# Fitting a nanobody to a SnoaL-like domain

How does a binder grip a surface that mixes greasy side chains with acidic ones? This site, on a SnoaL-like domain-containing protein from Nocardia, is built largely from β-strands and offers methionine and aromatic rings alongside glutamates and aspartates. Covering the nonpolar groups can also cut the polar ones off from water, leaving them in need of new partners.

The target sequence: MGTTPIEPRALTEREIGVVTRLLSAGAAGSADYLAQIPSARIIATWGAGSPSVDVVVSAASATASGVTDGIFASGGVTDRAGAPIGEVMLWVEHGRLSAIEYAWYTDARPTSLPDPAQIEV

The starting nanobody: QVQLQESGGGLVQAGGSLRLSCAASGNISNIRFMGWYRQAPGKEREFVASINPLGRTLYADSVKGRFTISRDNAKNTVYLQMNSLKPEDTAVYYCAVIERGQSGRVDSAKYWGQGTQVTVSS

Predicted complex (target, then binder):
């Protein structure tokens, strides 16, 4: 699956909300990842118009003391009727945030990350 | 590359139980979801259950409460415990894997097992 590079930018309010919601589950290392958010930058999308994105964190930011690269946190996404419509995941590599992924169950690809209130951690 | 090896299908009377297994091997570090789908004759393949690396599960409404998906991380294996089986559960059951970087629909699995037949007699 290809990525679409973009001009590096800070996380949007929605992106910050989703990451913060996922980290609220409190797994060990969450506080370190929260501290990385101000220096984090989005550098690519997972295809044009995709809400899933690649993240880089400044080398000056402290790394999280993690043991395993991969999915650090995830949450189920429901619509207003409570039906499951997807899952969001926070990826990490070498103790740094590396991606925000939204997987969907609906017929159409979503064009934005879900409202953090729709995420069940 | 991910290779999937399914087992555990068979013939069982209504009300009975079966346990399906799916062992994954190869480049497994990027697995996002492992799950089960099924296809009955003349019907489209449908989602049954999935589990992510952190143990978060999702079930189709038609199986909720009767089927349980689980994983054994040491063996890179997922299981589907099927209880209270009904004739309408008769289908070929497929193990599937979605990796990081694939399109995000759950039914866009990249790797599929060969399928295992489950037949529930009345």
């Amino acid at each position: 699956m290809g990525t679409t590079p973009i001009e590096p930018r800070a996380l949007t309010e929605r992106e910050i909300g989703v990451v913060t919601r996922l980290l609220s589950a409190g797994a060990a290392g969450s506080a370190d990842y929260l501290a990385q958010i101000p220096s984090a930058r989005i550098i690519a999308t997972w295809g044009a118009g995709s809400p899933s994105v690649d993240v880089v964190v400044s080398a000056a930011s402290a790394t999280a003391s993690g043991v395993t690269d991969g999915i650090f946190a995830s949450g189920g996404v429901t619509d207003r009727a409570g039906a499951p419509i997807g899952e969001v995941m926070l990826w990490v590599e070498h103790g740094r945030l590396s991606a925000i992924e939204y997987a969907w169950y609906t017929d159409a690809r979503p064009t934005s990350l879900p409202d953090p209130a729709q995420i069940e951690v | 590359q991910v290779q999937l090896q399914e087992s555990g299908g068979g013939l069982v009377q209504a009300g009975g139980s079966l346990r399906l297994s799916c062992a994954a091997s190869g480049n497994i570090s990027n697995i996002r979801f492992m799950g089960w789908y099924r296809q009955a004759p003349g019907k489209e393949r449908e989602f049954v259950a999935s589990i992510n690396p952190l143990g978060r599960t999702l079930y189709a409404d038609s199986v909720k409460g009767r089927f349980t998906i689980s994983r054994d991380n040491a063996k890179n294996t997922v299981y589907l415990q099927m209880n209270s089986l009904k004739p309408e559960d008769t289908a070929v059951y497929y193990c599937a894997v979605i990796e990081r970087g694939q399109s995000g629909r759950v039914d866009s699995a990249k790797y599929w097992g060969q399928g295992t037949q489950v037949t529930v007699s009345s």

Numbering runs sequentially along each chain, without an antibody scheme. All structures are computed, and every verdict on binding comes from a prediction of the interface, not a measurement. Each design is made from, and compared with, the best one so far, called the parent. Mutations are always in the binder, and target residues are identified as such.

## p.Arg32Ser and p.Ile98Asn

Together, p.Arg32Ser and p.Ile98Asn are a predicted gain for binding. In CDR1, Arg32 lies against target Met89 and Ala103 and forms a salt bridge with target Glu101, whereas serine only grazes that area. Position 98, in CDR3, makes no lasting contact either way. Nearby, the binder's Arg100 gains hydrogen bonds and packing with target Ser98, which may outweigh the lost salt bridge. Neither mutation can be credited alone, and both enter the new parent.

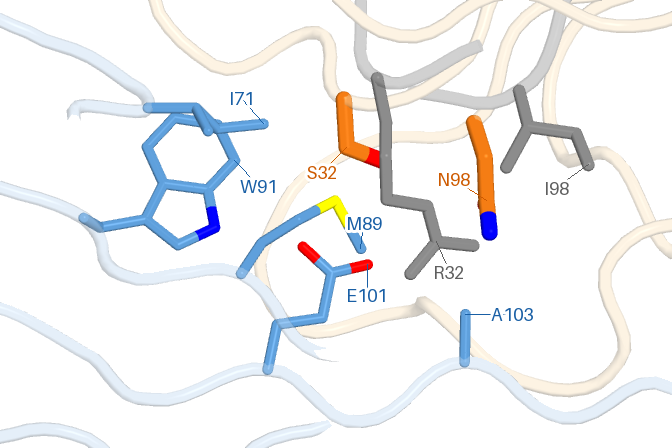
The p.Arg32Ser and p.Ile98Asn sites with target Ile71, Met89, Trp91, Glu101 and Ala103, showing old side chains in gray, new ones in orange and target residues in blue. The close-ups each come from a single predicted structure, whose polar contacts are dashed; only those that persist from model to model count as bonds in the text.

## p.Leu58Asn, p.Gln102Ser and p.Lys110Ile

The predicted outcome of p.Leu58Asn, p.Gln102Ser and p.Lys110Ile is a less stable complex. Asn58 in CDR2 rests on target Tyr105 as leucine did, while in CDR3 position 102 stays peripheral and 110 stays off the interface. The cost may lie elsewhere: the binder's Arg100 loses a salt bridge to target Asp54 and its packing on target Ser98, and framework Glu44 approaches the like-charged target Asp107. The parent stays.

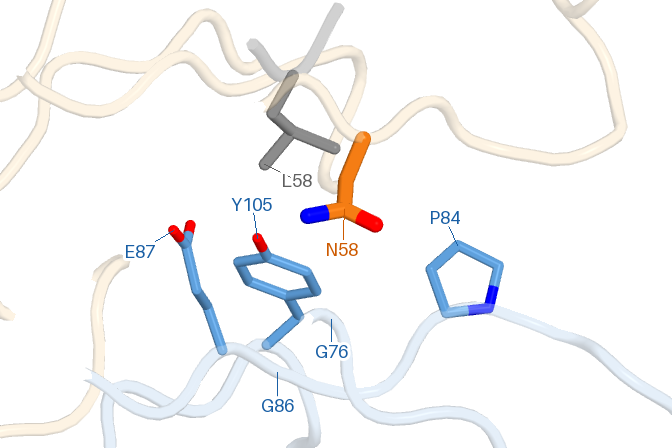
p.Leu58Asn with target Gly76, Pro84, Gly86, Glu87 and Tyr105.

## p.Asn30Tyr and p.Gly104Val

Combining p.Asn30Tyr and p.Gly104Val weakens predicted binding. CDR1 position 30 only brushes target Trp91 with either side chain. Val104 in CDR3 keeps glycine's backbone hydrogen bond to target Trp104 and adds packing on target Tyr105. Its loop neighbors gain contacts too, but Arg100 lets go of target Ser98, apparently a poor trade. Neither mutation is kept.

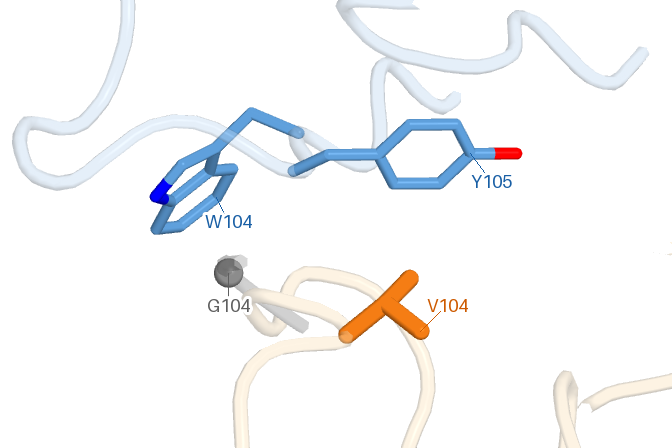
p.Gly104Val with target Trp104 and Tyr105, the old binder overlaid on the new pose.

## p.Leu54Ile and p.Gly101Leu

The pair p.Leu54Ile and p.Gly101Leu is a large predicted loss for binding. Leu54 in CDR2 covers target Ile71, Ala73 and Ser74. Isoleucine, which branches closer to the backbone, no longer reaches target Ile71. Leu101 gains no firm contact and may restrict CDR3 where glycine let it bend. Either could be responsible, and both are dropped.

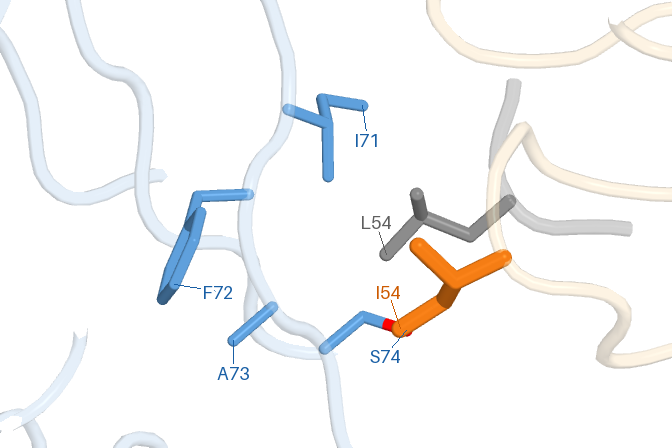
p.Leu54Ile with target Ile71, Phe72, Ala73 and Ser74.

## p.Arg56Leu and p.Gly104Met

With p.Arg56Leu and p.Gly104Met, the modelled complex is strongly destabilized. Arg56 in CDR2 forms a salt bridge with target Glu87 and a hydrogen bond to the backbone of target Glu120. Leucine can make neither, leaving a hydrocarbon against the carboxylate of target Glu87. That is a plausible cause, although Met104, which adds packing on target Tyr105, may contribute. The parent stands.

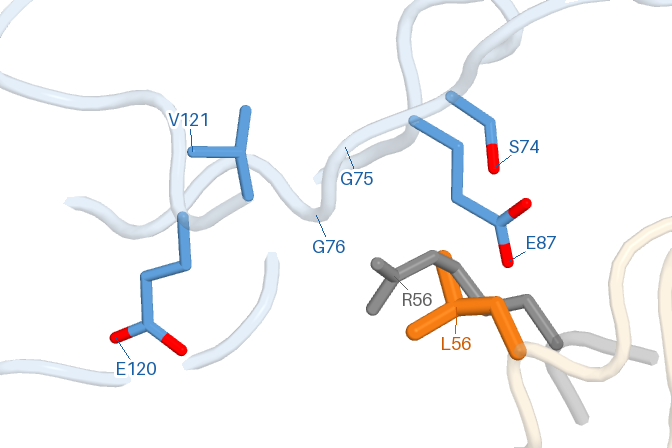
p.Arg56Leu with target Ser74, Gly75, Gly76, Glu87, Glu120 and Val121.

## p.Asn30Ile, p.Leu58Ile and p.Gly104Met

Introducing p.Asn30Ile, p.Leu58Ile and p.Gly104Met greatly weakens predicted binding. In the parent, these positions meet target Trp91, Tyr105 and Trp104, respectively. The variant cannot be placed reliably on the target, so there are no new contacts to interpret, and it is set aside.

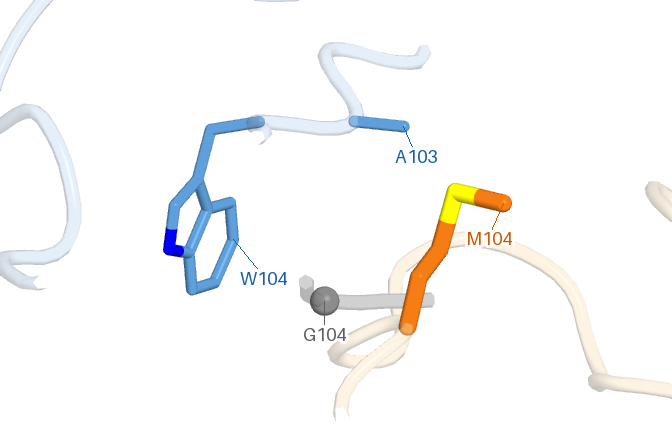
p.Gly104Met with target Ala103 and Trp104, the variant overlaid on the earlier design's pose.

## p.Ser32Gly

On its own, p.Ser32Gly is a large predicted loss for binding, and no dependable pose emerges. Ser32 sits only lightly against target Ile71, Trp91 and Glu101, so its contacts hardly explain the size of the effect. Glycine may loosen CDR1 or leave a gap. Serine stays.

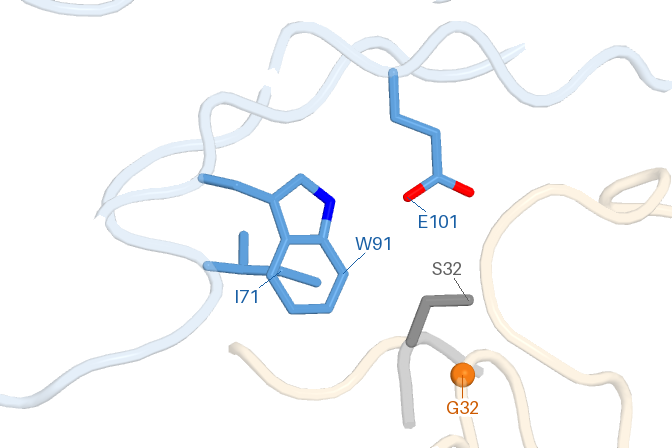
p.Ser32Gly with target Ile71, Trp91 and Glu101.

## p.Gly104Tyr and p.Arg105His

The computed outcome of p.Gly104Tyr and p.Arg105His is a destabilized complex. Tyr104 adds a hydrogen bond to target Glu87 and packing on target Tyr105. His105, however, gives up arginine's salt bridge to target Asp107 and its contacts with target Trp104 and Thr106. The binder's Arg100 also leaves target Ser98, as it did alongside Val104, hinting that bulk at 104 can shift CDR3. Both mutations are discarded.

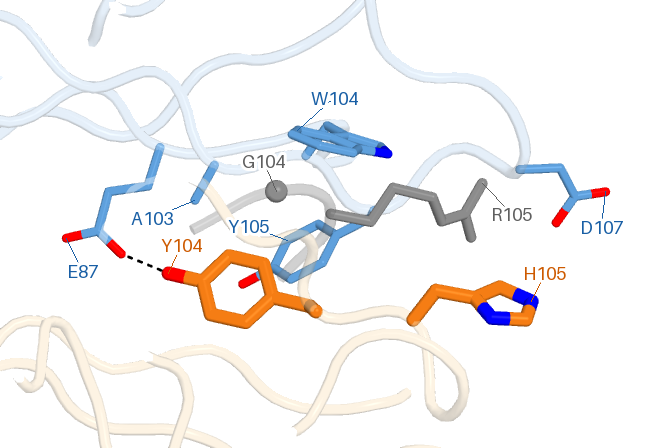
p.Gly104Tyr and p.Arg105His with target Glu87, Ala103, Trp104, Tyr105 and Asp107, the old binder overlaid on the new pose.

## p.Arg105Pro

p.Arg105Pro leaves predicted binding about unchanged. The salt bridge to target Asp107 goes, as does the backbone bond between the binder's Gly104 and target Trp104. In exchange, proline nestles against target Ala103, Trp104 and Tyr105, and the binder's Ser32 reaches target Met89. The salt bridge therefore looks replaceable, though the parent is retained.

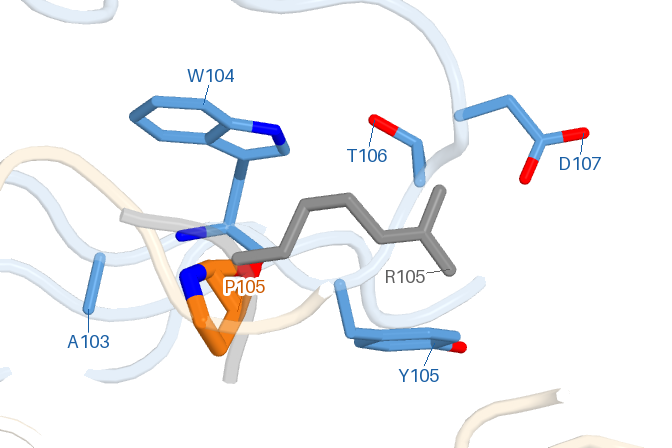
p.Arg105Pro with target Ala103, Trp104, Tyr105, Thr106 and Asp107.

## p.Ser29Gly

p.Ser29Gly is essentially binding-neutral in the prediction. This CDR1 serine only skims target Trp91, and glycine makes no persistent contact. The substitution that was so costly at position 32 seems harmless here at the rim. It is not carried forward.

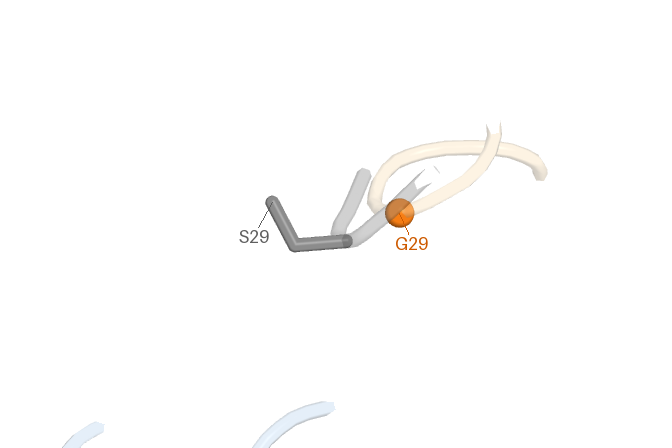
p.Ser29Gly, with no target residue near enough to draw.

## p.Leu58Asn, p.Gln102Ser and p.Arg105Gly

The predicted outcome of p.Leu58Asn, p.Gln102Ser and p.Arg105Gly is a more stable complex. Asn58 now hydrogen-bonds to target Tyr105 as well as lying against it, and Ser32 packs on target Met89. Ser102 remains marginal, Gly105 surrenders the salt bridge, and the binder's Glu44 again nears target Asp107.

The first two mutations fared worse with p.Lys110Ile, so context matters. Perhaps Gly105 lets the binder settle differently, or perhaps losing Lys110 was the earlier problem. All three mutations join the parent.

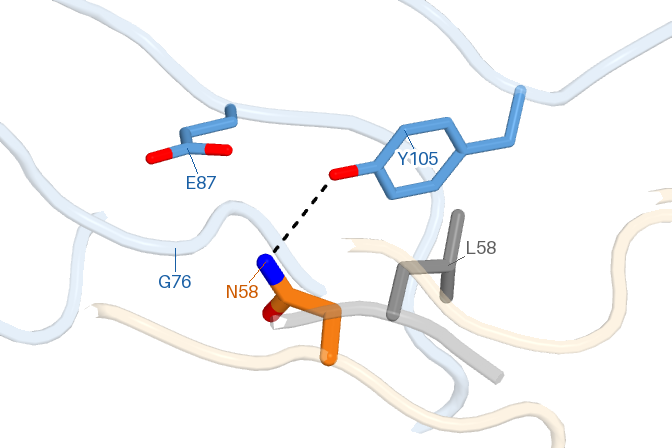
p.Leu58Asn with target Gly76, Glu87 and Tyr105.

## p.Ser32Thr, p.Ser50Gly and p.Ser103Gly

Together, p.Ser32Thr, p.Ser50Gly and p.Ser103Gly sharply weaken predicted binding. Thr32 keeps the hydrogen bond that serine now makes to target Glu101, but shifts from target Met89 toward Ile71 and Trp91. Gly50 in CDR2 loses both a hydrogen bond and packing with target Tyr105, the clearest chemical cost. Position 103 in CDR3 touches only lightly either way. Blame cannot be separated, and none is kept.

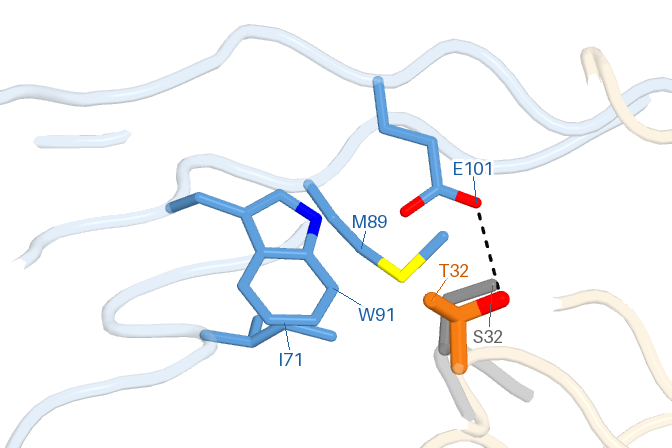
p.Ser32Thr with target Ile71, Met89, Trp91 and Glu101.

## p.Ser32Ala and p.Lys110Ala

The pair p.Ser32Ala and p.Lys110Ala is a predicted loss for binding. Lacking a hydroxyl, Ala32 loses the hydrogen bond to target Glu101, and it leans on target Trp91 instead of Met89. Position 110 still makes no stable contact, though both designs that remove this lysine fare worse, so an indirect role is possible. The parent stays.

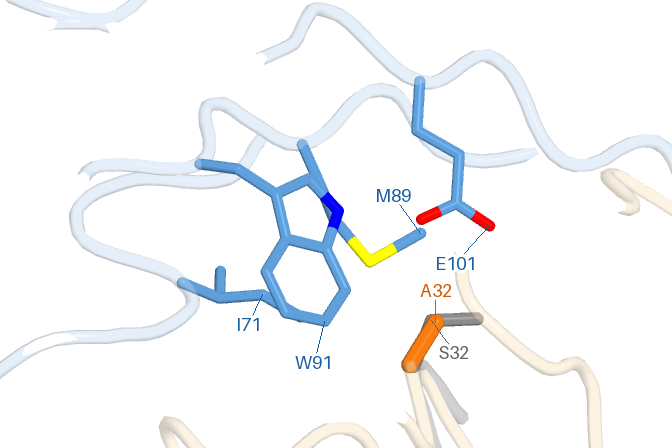
p.Ser32Ala with target Ile71, Met89, Trp91 and Glu101.

## p.Ser32Asn and p.Asn98Tyr

With p.Ser32Asn and p.Asn98Tyr, the complex is predicted to be far less stable. Asn32 preserves serine's contacts with target Met89 and Glu101. Tyr98 loses the hydrogen bond that Asn98 makes to target Glu101 in this parent, and Arg100 detaches from target Ser98. New packing by the binder's Phe33 does not compensate. The contacts point toward position 98 without isolating it, and both mutations are dropped.

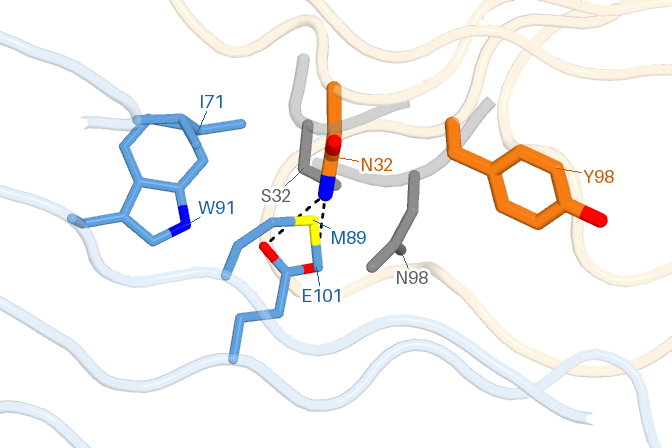
p.Ser32Asn and p.Asn98Tyr with target Ile71, Met89, Trp91 and Glu101.

## p.Arg100Phe

p.Arg100Phe greatly weakens predicted binding. Arginine lies against target Trp46 and Trp91 while hydrogen-bonding to both the side chain and backbone of target Ser98. Phenylalanine still packs on the tryptophans but has no polar group to offer. Since this is a single mutation, it is good evidence that nonpolar contact alone is not enough here. Arg100 stays.

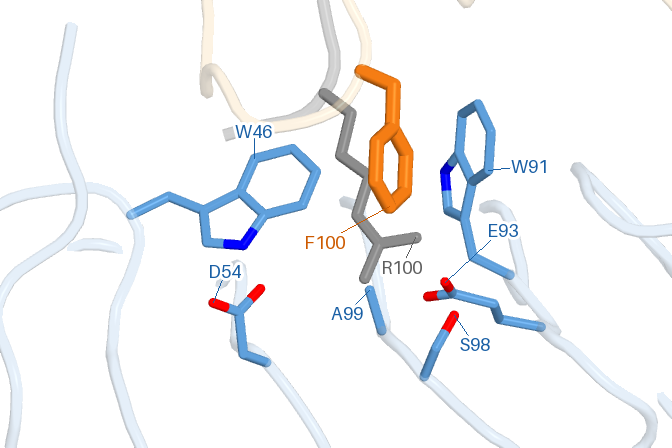
p.Arg100Phe with target Trp46, Asp54, Trp91, Glu93, Ser98 and Ala99.

## p.Asp107Gly

p.Asp107Gly is a predicted gain for binding. The binder's Asp107, in CDR3, only grazes target Trp104 and Thr106, whereas glycine uses its backbone to hydrogen-bond with target Trp104. Removing the side chain probably lets the loop approach more closely, and shedding a negative charge may help near an acidic surface. This design becomes the parent.

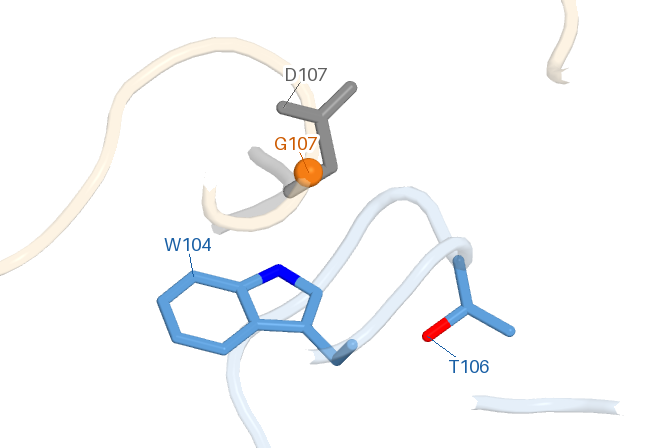
p.Asp107Gly with target Trp104 and Thr106.

## p.Ser32Arg and p.Ser103Gly

The modelled outcome of p.Ser32Arg and p.Ser103Gly is a strongly destabilized complex. Arg32 restores the original salt bridge to target Glu101 but loses serine's packing on target Met89. Meanwhile, the binder's Asn98 loses its bond to target Glu101, and Gly107 its bond to target Trp104. Arginine may crowd the site, though Gly103, itself a marginal contact, has now appeared in two much poorer designs. Neither is kept.

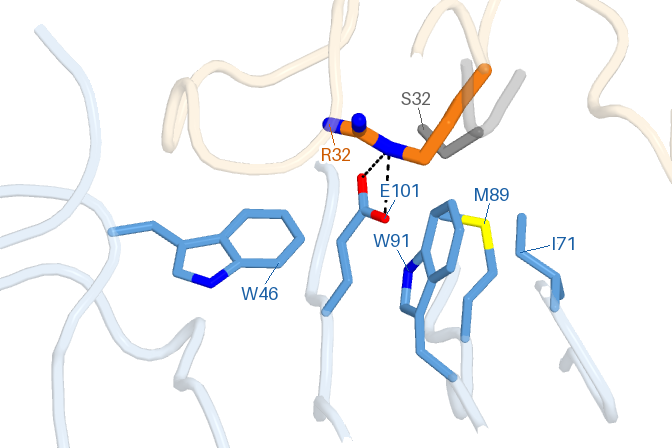
p.Ser32Arg with target Trp46, Ile71, Met89, Trp91 and Glu101.

## p.Gly107Val

p.Gly107Val weakens predicted binding. Valine loses glycine's hydrogen bond to target Trp104, and the binder's Ser108 loses a bond to that residue's backbone. Both acidic aspartate and nonpolar valine trail glycine, suggesting that room or backbone freedom matters more than charge. Gly107 stays.

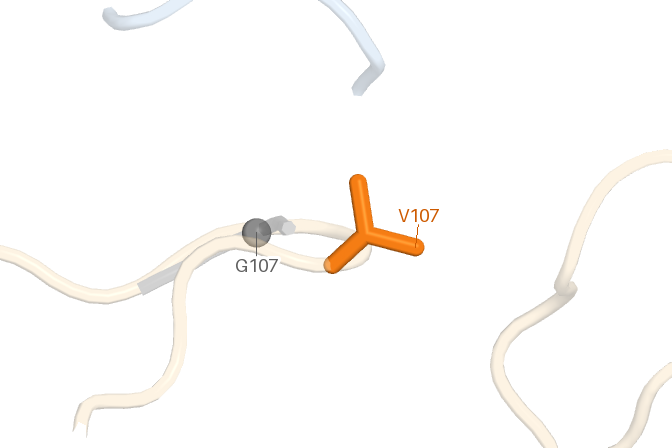
p.Gly107Val with the old binder overlaid on the new pose and no target residue near enough to draw.

## The final design

The best design carries p.Arg32Ser, p.Leu58Asn, p.Ile98Asn, p.Gln102Ser, p.Arg105Gly and p.Asp107Gly. It is predicted to bind far better than the start, with a confidently modelled interface.

Its sequence: QVQLQESGGGLVQAGGSLRLSCAASGNISNISFMGWYRQAPGKEREFVASINPLGRTNYADSVKGRFTISRDNAKNTVYLQMNSLKPEDTAVYYCAVNERGSSGGVGSAKYWGQGTQVTVSS

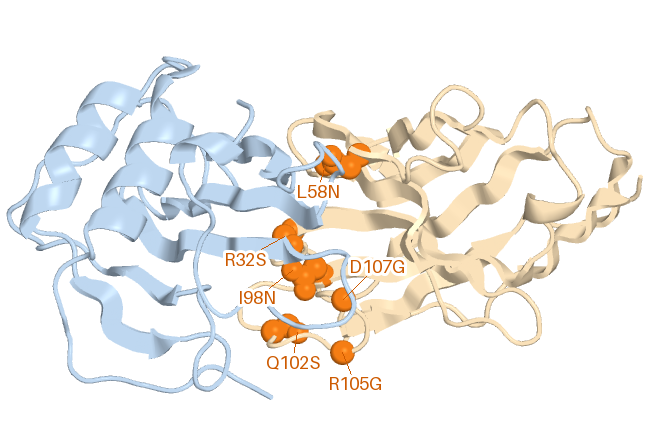
The whole final complex, with the target in pale blue, the binder in pale orange and side chains that differ from the start as orange spheres.

## What this target wants

The predictions favor arginine at binder position 100, packing on target Trp46 and Trp91 while bonding to target Ser98. They favor glycine at 107, where it and Ser108 hydrogen-bond to target Trp104. At 32 they prefer a small polar serine, which shares target Glu101 with the binder's Asn98. The best-supported things to avoid are phenylalanine at 100, aspartate or valine at 107, and glycine at 32.

The remaining preferences rest on combined mutations and are less certain. In CDR2, the predictions favor Ser50 and Asn58 as hydrogen-bonding partners for target Tyr105, Leu54 over target Ile71, and a long polar Arg56 reaching the backbone of target Glu120. They discourage bulk at 98, 101 and 104 and the loss of Ser103 or Lys110. Salt bridges from 32 and 105 appear dispensable, and the models generally favor small residues that leave room for close hydrogen bonds.